# Mutating a nanobody against MntR

Target, the transcriptional regulator MntR from Spirochaetota: MTQSLEDYIEAIYILSRETGYTRVKGIAEKLHVSRPSVIQALKHLSENGFITQERYGYIHLTETGKQTATQVLKRHQTLTQFLITLGVSPEVAEKDACRIEHVVSQETMNTIEKFLHSQTKPKKRK

Starting nanobody, numbered sequentially along the chain: QVQLQESGGGLVQAGGSLRLSCAASGNIFDPPVLGWYRQAPGKEREFVAAITLNGVTRYADSVKGRFTISRDNAKNTVYLQMNSLKPEDTAVYYCASFGLGYWGQGTQVTVSS

Predicted complex (target, then binder):
Amino acid sequence: MTQSLEDYIEAIYILSRETGYTRVKGIAEKLHVSRPSVIQALKHLSENGFITQERYGYIHLTETGKQTATQVLKRHQTLTQFLITLGVSPEVAEKDACRIEHVVSQETMNTIEKFLHSQTKPKKRK
Amino acid sequence: QVQLQESGGGLVQAGGSLRLSCAASGNIFDPPVLGWYRQAPGKEREFVAAITLNGVTRYADSVKGRFTISRDNAKNTVYLQMNSLKPEDTAVYYCASFGLGYWGQGTQVTVSS
Repeated sequence: MTQSLEDYIEAIYILSRETGYTRVKGIAEKLHVSRPSVIQALKHLSENGFITQERYGYIHLTETGKQTATQVLKRHQTLTQFLITLGVSPEVAEKDACRIEHVVSQETMNTIEKFLHSQTKPKKRK
Repeated sequence: QVQLQESGGGLVQAGGSLRLSCAASGNIFDPPVLGWYRQAPGKEREFVAAITLNGVTRYADSVKGRFTISRDNAKNTVYLQMNSLKPEDTAVYYCASFGLGYWGQGTQVTVSS
């Protein structure tokens, strides 16, 4: 799956968490992209079995789509935590995690997770 | 999915203290980064404080030295101790899961002069 398609599937997951669906307008607003770009991405996601589109423009993740979205989201969360641990401000860390998560190898992600797991809690003050 | 529930807001005199709590719940592991934003009327939402699972903290310059964030990972709860409160701290305070885009409903903090 391409970098931009992973961003779309993650956005669909987040937007549809309460109702089980989303629409082109919501996706375009969240990702700051044009509606034609969203429509093109949805065509590819549908062809690859990650979403279904229903009457009235409702977009749903398939089970495969949900599995993929949760994996991408977990990488995003791990990278956000890692960057903040290194001293990056939270706002920058969230943006940079989005950029990095699609290009990083699984070996690197595994190593980051081990590093974060091995960290001791900060000493108590006083 | 993570759900965030704030508590502890209220009215306090300038120079006073409040402690905010946010309970995070869900059907998966602990949220790795939790924290707080605030929004005053007519202003954009601004970052206040964040804490990671491994205890690293970050603060906005406007609150450093006055606010302390902490978390109890066993309870999935984050706390914001707000001391030396000023009228400009008046805002709705939102608990947030950084990286997931989830926010709570907010709790009002009002600091009177």

All structures and binding outcomes here were computed, not measured.

## Round 1: T52N, N54V, F98Y

In the binder's CDR2, Thr52 contacted target Gln81 and Ile84, and Asn54 met target Gln119; CDR3 Phe98 lay against target Pro90 and Glu94. Together, the mutations were expected to weaken the complex. No reliable pose emerged to explain why.

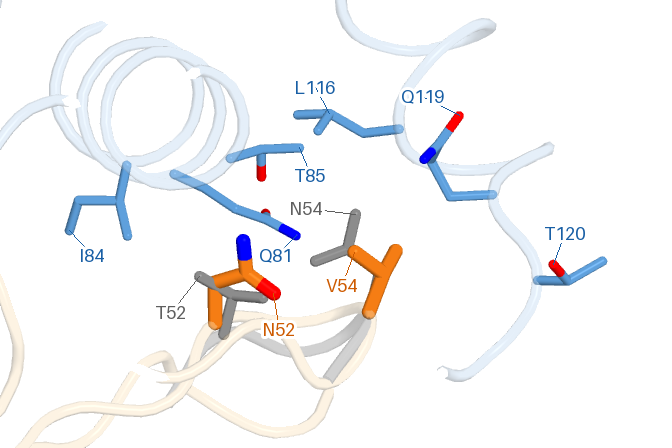
N54V and T52N overlaid on the parent pose near target Gln81, Ile84 and Gln119, with old side chains gray, new ones orange and target residues blue. These views use one predicted model apiece and draw its polar contacts as dashes; the text counts only contacts that most of the models share.

## Round 2: V33T, N54D, G99S, L100F

Binder Val33 touched target Gln81 and Ile84, Asn54 target Gln119, and Leu100 target Leu73 and Gln77. The binder's Gly99 backbone hydrogen-bonded to target His76 and Glu94. These mutations left the predicted hold looser than the parent sequence's. The pose was again uncertain, and the starting sequence stayed.

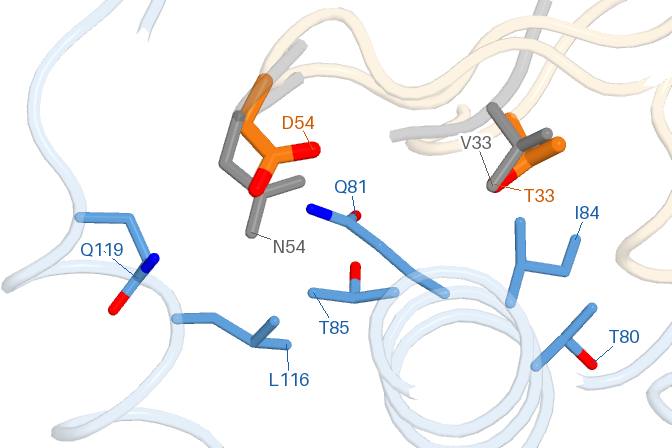
N54D and V33T near target Gln81, Ile84 and Gln119.

## Round 3: P32S, L53I

CDR1 Pro32 rested against target Gln77 and Gln81, while CDR2 Leu53 grazed the latter. Predicted binding strength grew, and this became the parent sequence. Binder Ser32 added a backbone hydrogen bond to target Gln77, perhaps because replacing proline freed an amide NH. Binder Phe29 gained contact with target Thr70 and Leu73; Ile53 remained peripheral.

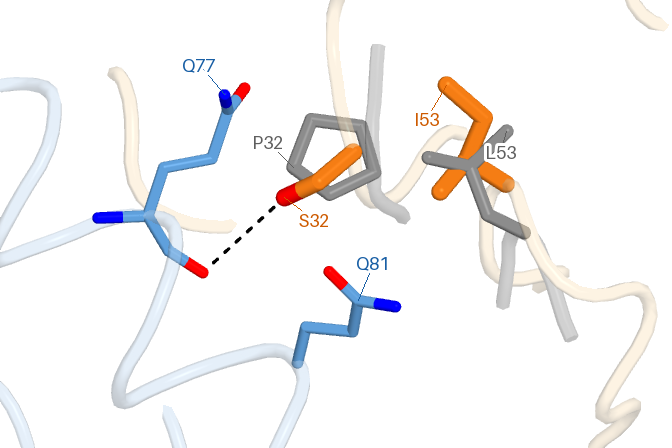
P32S and L53I with target Gln77 and Gln81.

## Round 4: F29D, A50V, V56P, Y102F

Binder Phe29 covered target Thr70, Leu73, Lys74 and Gln77. Binder Ala50, Val56 and Tyr102 met target Pro90, Thr85 and Arg17, respectively. The modelled interaction was greatly weakened. Binder Asp29 disengaged and CDR1 lost backbone bonds to target Gln77, while the other mutated positions kept their partners. Exchanging an aromatic ring for a charge probably unseated the loop.

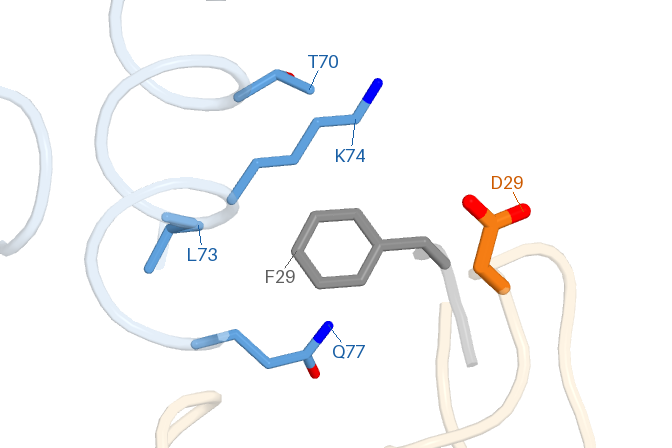
F29D beside target Thr70, Leu73, Lys74 and Gln77.

## Round 5: S32G, L100S

Binder Ser32 bonded through its backbone to target Gln77, and Leu100 leaned on target Leu73 and Gln77. The pair was expected to weaken the complex. Both smaller replacements only brushed the target, suggesting that lost packing and added flexibility were costly.

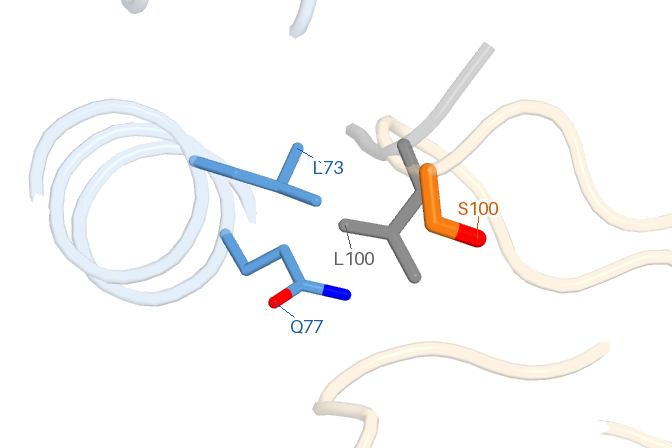
L100S beside target Leu73 and Gln77.

## Round 6: P31S, L100P, G101P

Binder Pro31 skimmed target Gln77, Leu100 contacted target Leu73 and Gln77, and Gly101 had no lasting partner. The mutations left the predicted hold tighter and were kept. In a shifted pose, binder Ser31 made a backbone hydrogen bond to target Gln81, Pro100 met target Glu10, Leu73 and His76, and Pro101 touched target Glu94 and bonded through its backbone to target Lys30. The prolines may have stiffened CDR3 in a useful shape.

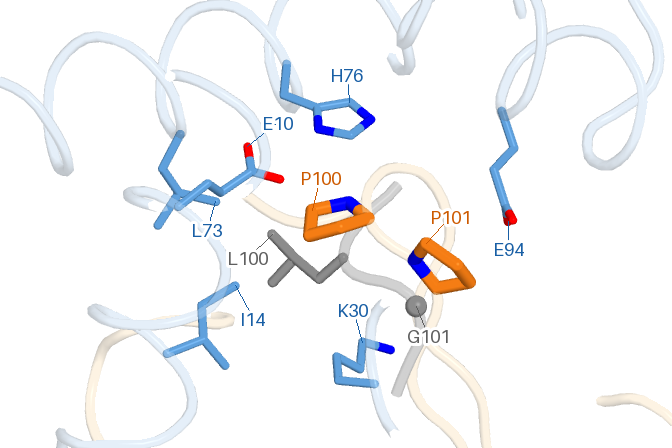
L100P and G101P, with the old binder overlaid on the new pose, near target Glu10, Lys30, Leu73 and Glu94.

## Round 7: N54W, P100Y

Binder Asn54 hydrogen-bonded to the target's Leu116 backbone, and Pro100 sat against target Glu10, Leu73 and His76. Predicted binding strength shrank sharply. Binder Trp54 kept that bond, but Tyr100 lay against target Tyr13, Arg17 and Leu73, and binder Ile28 lost contacts. The bulky rings may have displaced the binder.

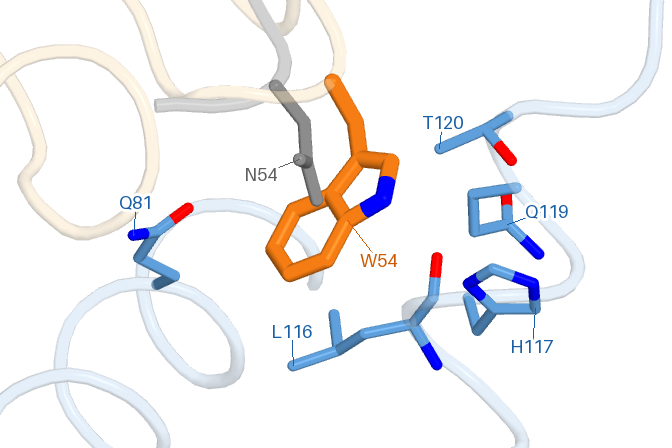
N54W near target Gln81, Leu116 and Thr120.

## Round 8: A50V, R58F, Y102F

Binder Ala50 and Arg58 touched target Pro90, with Arg58 also bonding to the target's Ile84 backbone. Binder Tyr102 met target Ile14 and Lys30. The computed interaction was weakened. Binder Phe58 settled against target Ile84, Thr85 and Gly87 without that bond, and Phe102 retained only target Ile14. CDR1 also lost hydrogen bonds as the pose moved, plausibly adding to the cost.

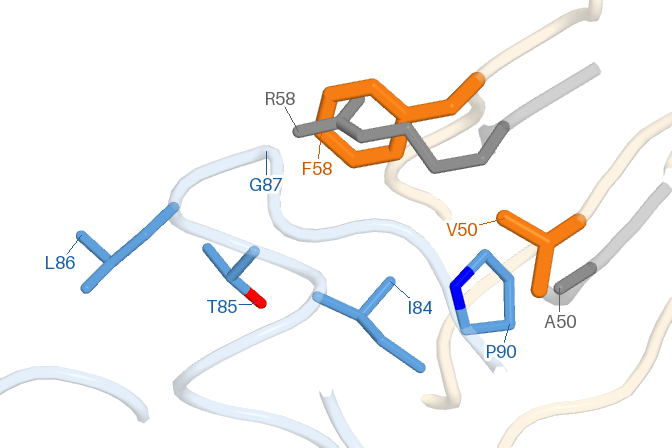
R58F and A50V near target Ile84, Thr85, Gly87 and Pro90.

## Round 9: I28G, S32G, Y102T

Binder Ile28 contacted target Ile14, Arg17, Leu73 and Gln77; Ser32 hydrogen-bonded to target Gln77; Tyr102 met target Ile14 and Lys30. The mutations were expected to weaken the complex greatly. Binder Gly28 and Thr102 lost contact and Gly32 only grazed target Gln81, probably because all were too small to reach their former partners.

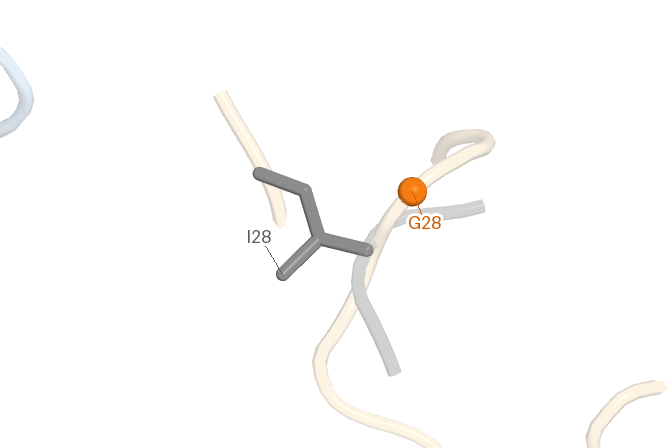
I28G, with the old binder overlaid on the new pose and no target residue near enough to draw.

## Round 10: R58F, F98R, G99P, Y102F

Binder Arg58 bonded to the target's Ile84 backbone, Phe98 touched target Pro90, Gly99 skimmed target His76, Gln77, Thr80 and Glu94, and Tyr102 met target Ile14 and Lys30. These mutations left the predicted hold far tighter, giving a new parent sequence.

The pose shifted. Binder Arg98 formed a salt bridge with target Glu94, and Pro99 fitted closely where glycine had skimmed. Binder Phe102 nestled among target Ala11, Ile14, Leu15, Lys30 and Leu31, a largely nonpolar patch, while Phe58 met target Ser89 and Pro90. Both phenylalanines had appeared in round 8, so their value probably depended on the accompanying mutations.

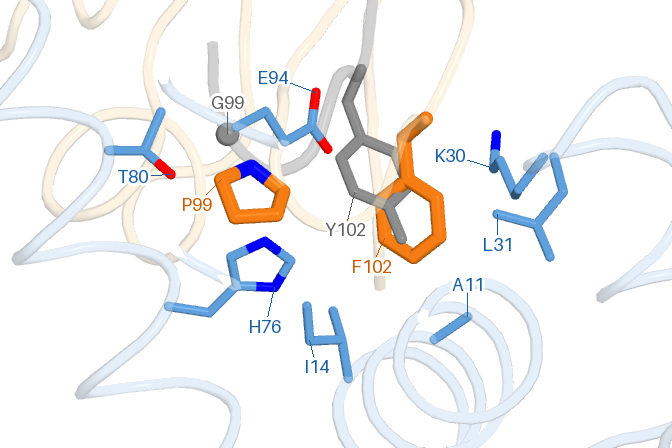
Y102F and G99P near target Ala11, Ile14, Leu31, His76 and Thr80.

## Round 11: S31I, P101L

The binder's Ser31 backbone bonded to target Gln81, and Pro101 touched target Asp7 and Leu31. Predicted binding strength fell steeply. No dependable pose was found, leaving the cause open.

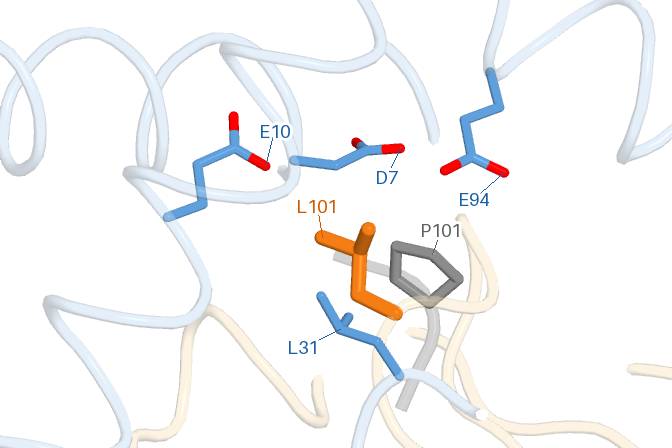
P101L overlaid on the parent pose near target Asp7, Glu10 and Leu31.

## Round 12: N27Y, S32E

Binder Asn27 touched target Arg17, and Ser32 hydrogen-bonded to target Gln77 and Gln81. The modelled interaction was much weakened. Binder Tyr27 reached target Ile14 and Gln77, but Glu32 lacked serine's bonds, and its neighbors Ser31 and Val33 lost their contacts with target Gln81. Glutamate may have been too long here.

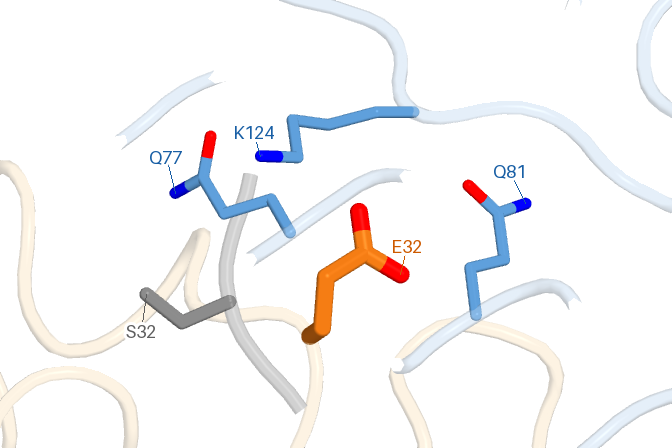
S32E near target Gln77, Gln81 and Lys124.

## Round 13: T52L, P101A

Binder Thr52 lay against target Gln81 and Ile84, and Pro101 against target Asp7 and Leu31. The pair was expected to weaken the complex severely. The pose was unresolved; as in round 11, losing proline may have loosened CDR3.

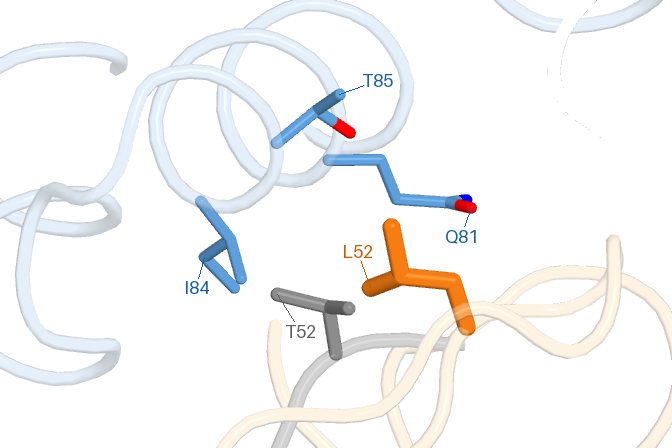
T52L near target Gln81, Ile84 and Thr85.

## Round 14: A50V, V56Y

In CDR2, Ala50 grazed target Pro90 and Val56 touched target Thr85. The mutations left the predicted hold tighter and were carried forward. Binder Val50 met target Ile84 and Pro90, while Tyr56 reached target Lys123 as well as Thr85. The larger side chains probably filled spare room, though A50V had also appeared in variants predicted to be weaker.

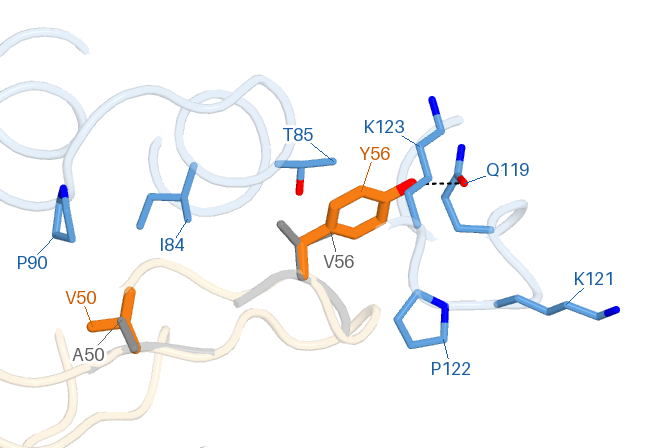
V56Y and A50V near target Ile84, Thr85, Pro90 and Lys123.

## Round 15: F58S, P99T

Binder Phe58 covered the target's Gly87 to Pro90 stretch, and Pro99 contacted target His76, Gln77 and Thr80. Predicted binding strength dropped substantially. Binder Ser58 retained only target Pro90. Binder Thr99 gained hydrogen bonds to target His76 and Glu94, which apparently could not offset lost packing and the release of the binder's N-terminus.

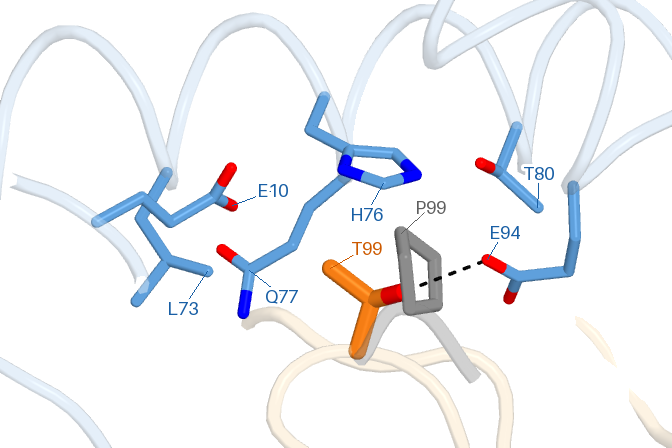
P99T near target His76, Gln77, Thr80 and Glu94.

## Round 16: S32F, F102V

Binder Ser32 bonded to target Gln77 and Gln81, and Phe102 occupied the patch around target Ile14 and Leu31. The computed interaction was greatly weakened. Binder Phe32 lost the bonds and Val102 disengaged, suggesting too much bulk at one site and too little at the other.

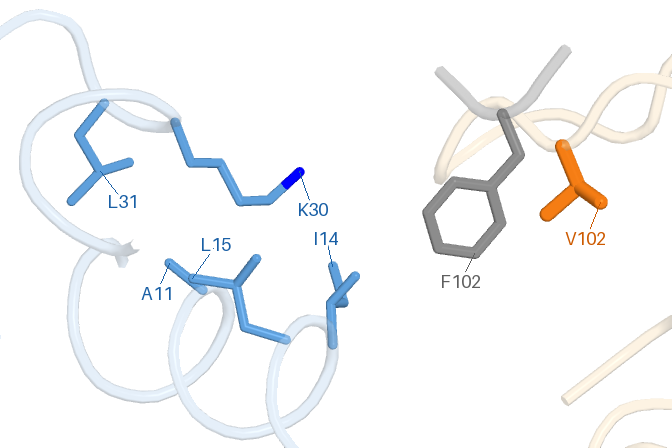
F102V near target Ala11, Ile14, Leu15, Lys30 and Leu31.

## The resulting design

The best design came from round 14, with a confidently modelled interface and far stronger predicted binding than the start. It carried P31S, P32S, A50V, L53I, V56Y, R58F, F98R, G99P, L100P, G101P and Y102F.

Final sequence: QVQLQESGGGLVQAGGSLRLSCAASGNIFDSSVLGWYRQAPGKEREFVAVITINGYTFYADSVKGRFTISRDNAKNTVYLQMNSLKPEDTAVYYCASRPPPFWGQGTQVTVSS

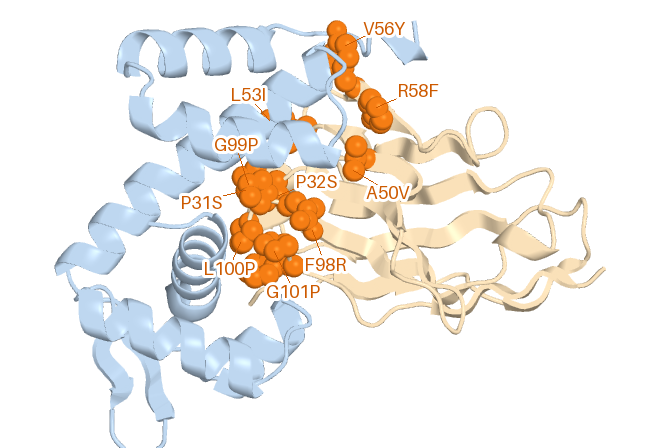
The whole final complex, target pale blue and binder pale orange, with side chains that differ from the start as orange spheres.

## What MntR wants from a binder

The predictions favored a CDR3 with positively charged Arg98 facing target Glu94, rigid prolines at 99 to 101, and aromatic Phe102 against target Ala11, Ile14, Leu15 and Leu31. In CDR1, they favored small serines at 31 and 32, hydrogen-bonding to target Gln77 and Gln81. In CDR2, they favored Val50, Tyr56 and Phe58 covering the target surface from Ile84 to Pro90, with Thr52 and Asn54 retained.

They disfavored variants that replaced the CDR3 prolines, shrank binder positions 58 or 102, or put glycine or a large residue at binder position 32. Mutations always came in groups, so these preferences were inferred from combinations.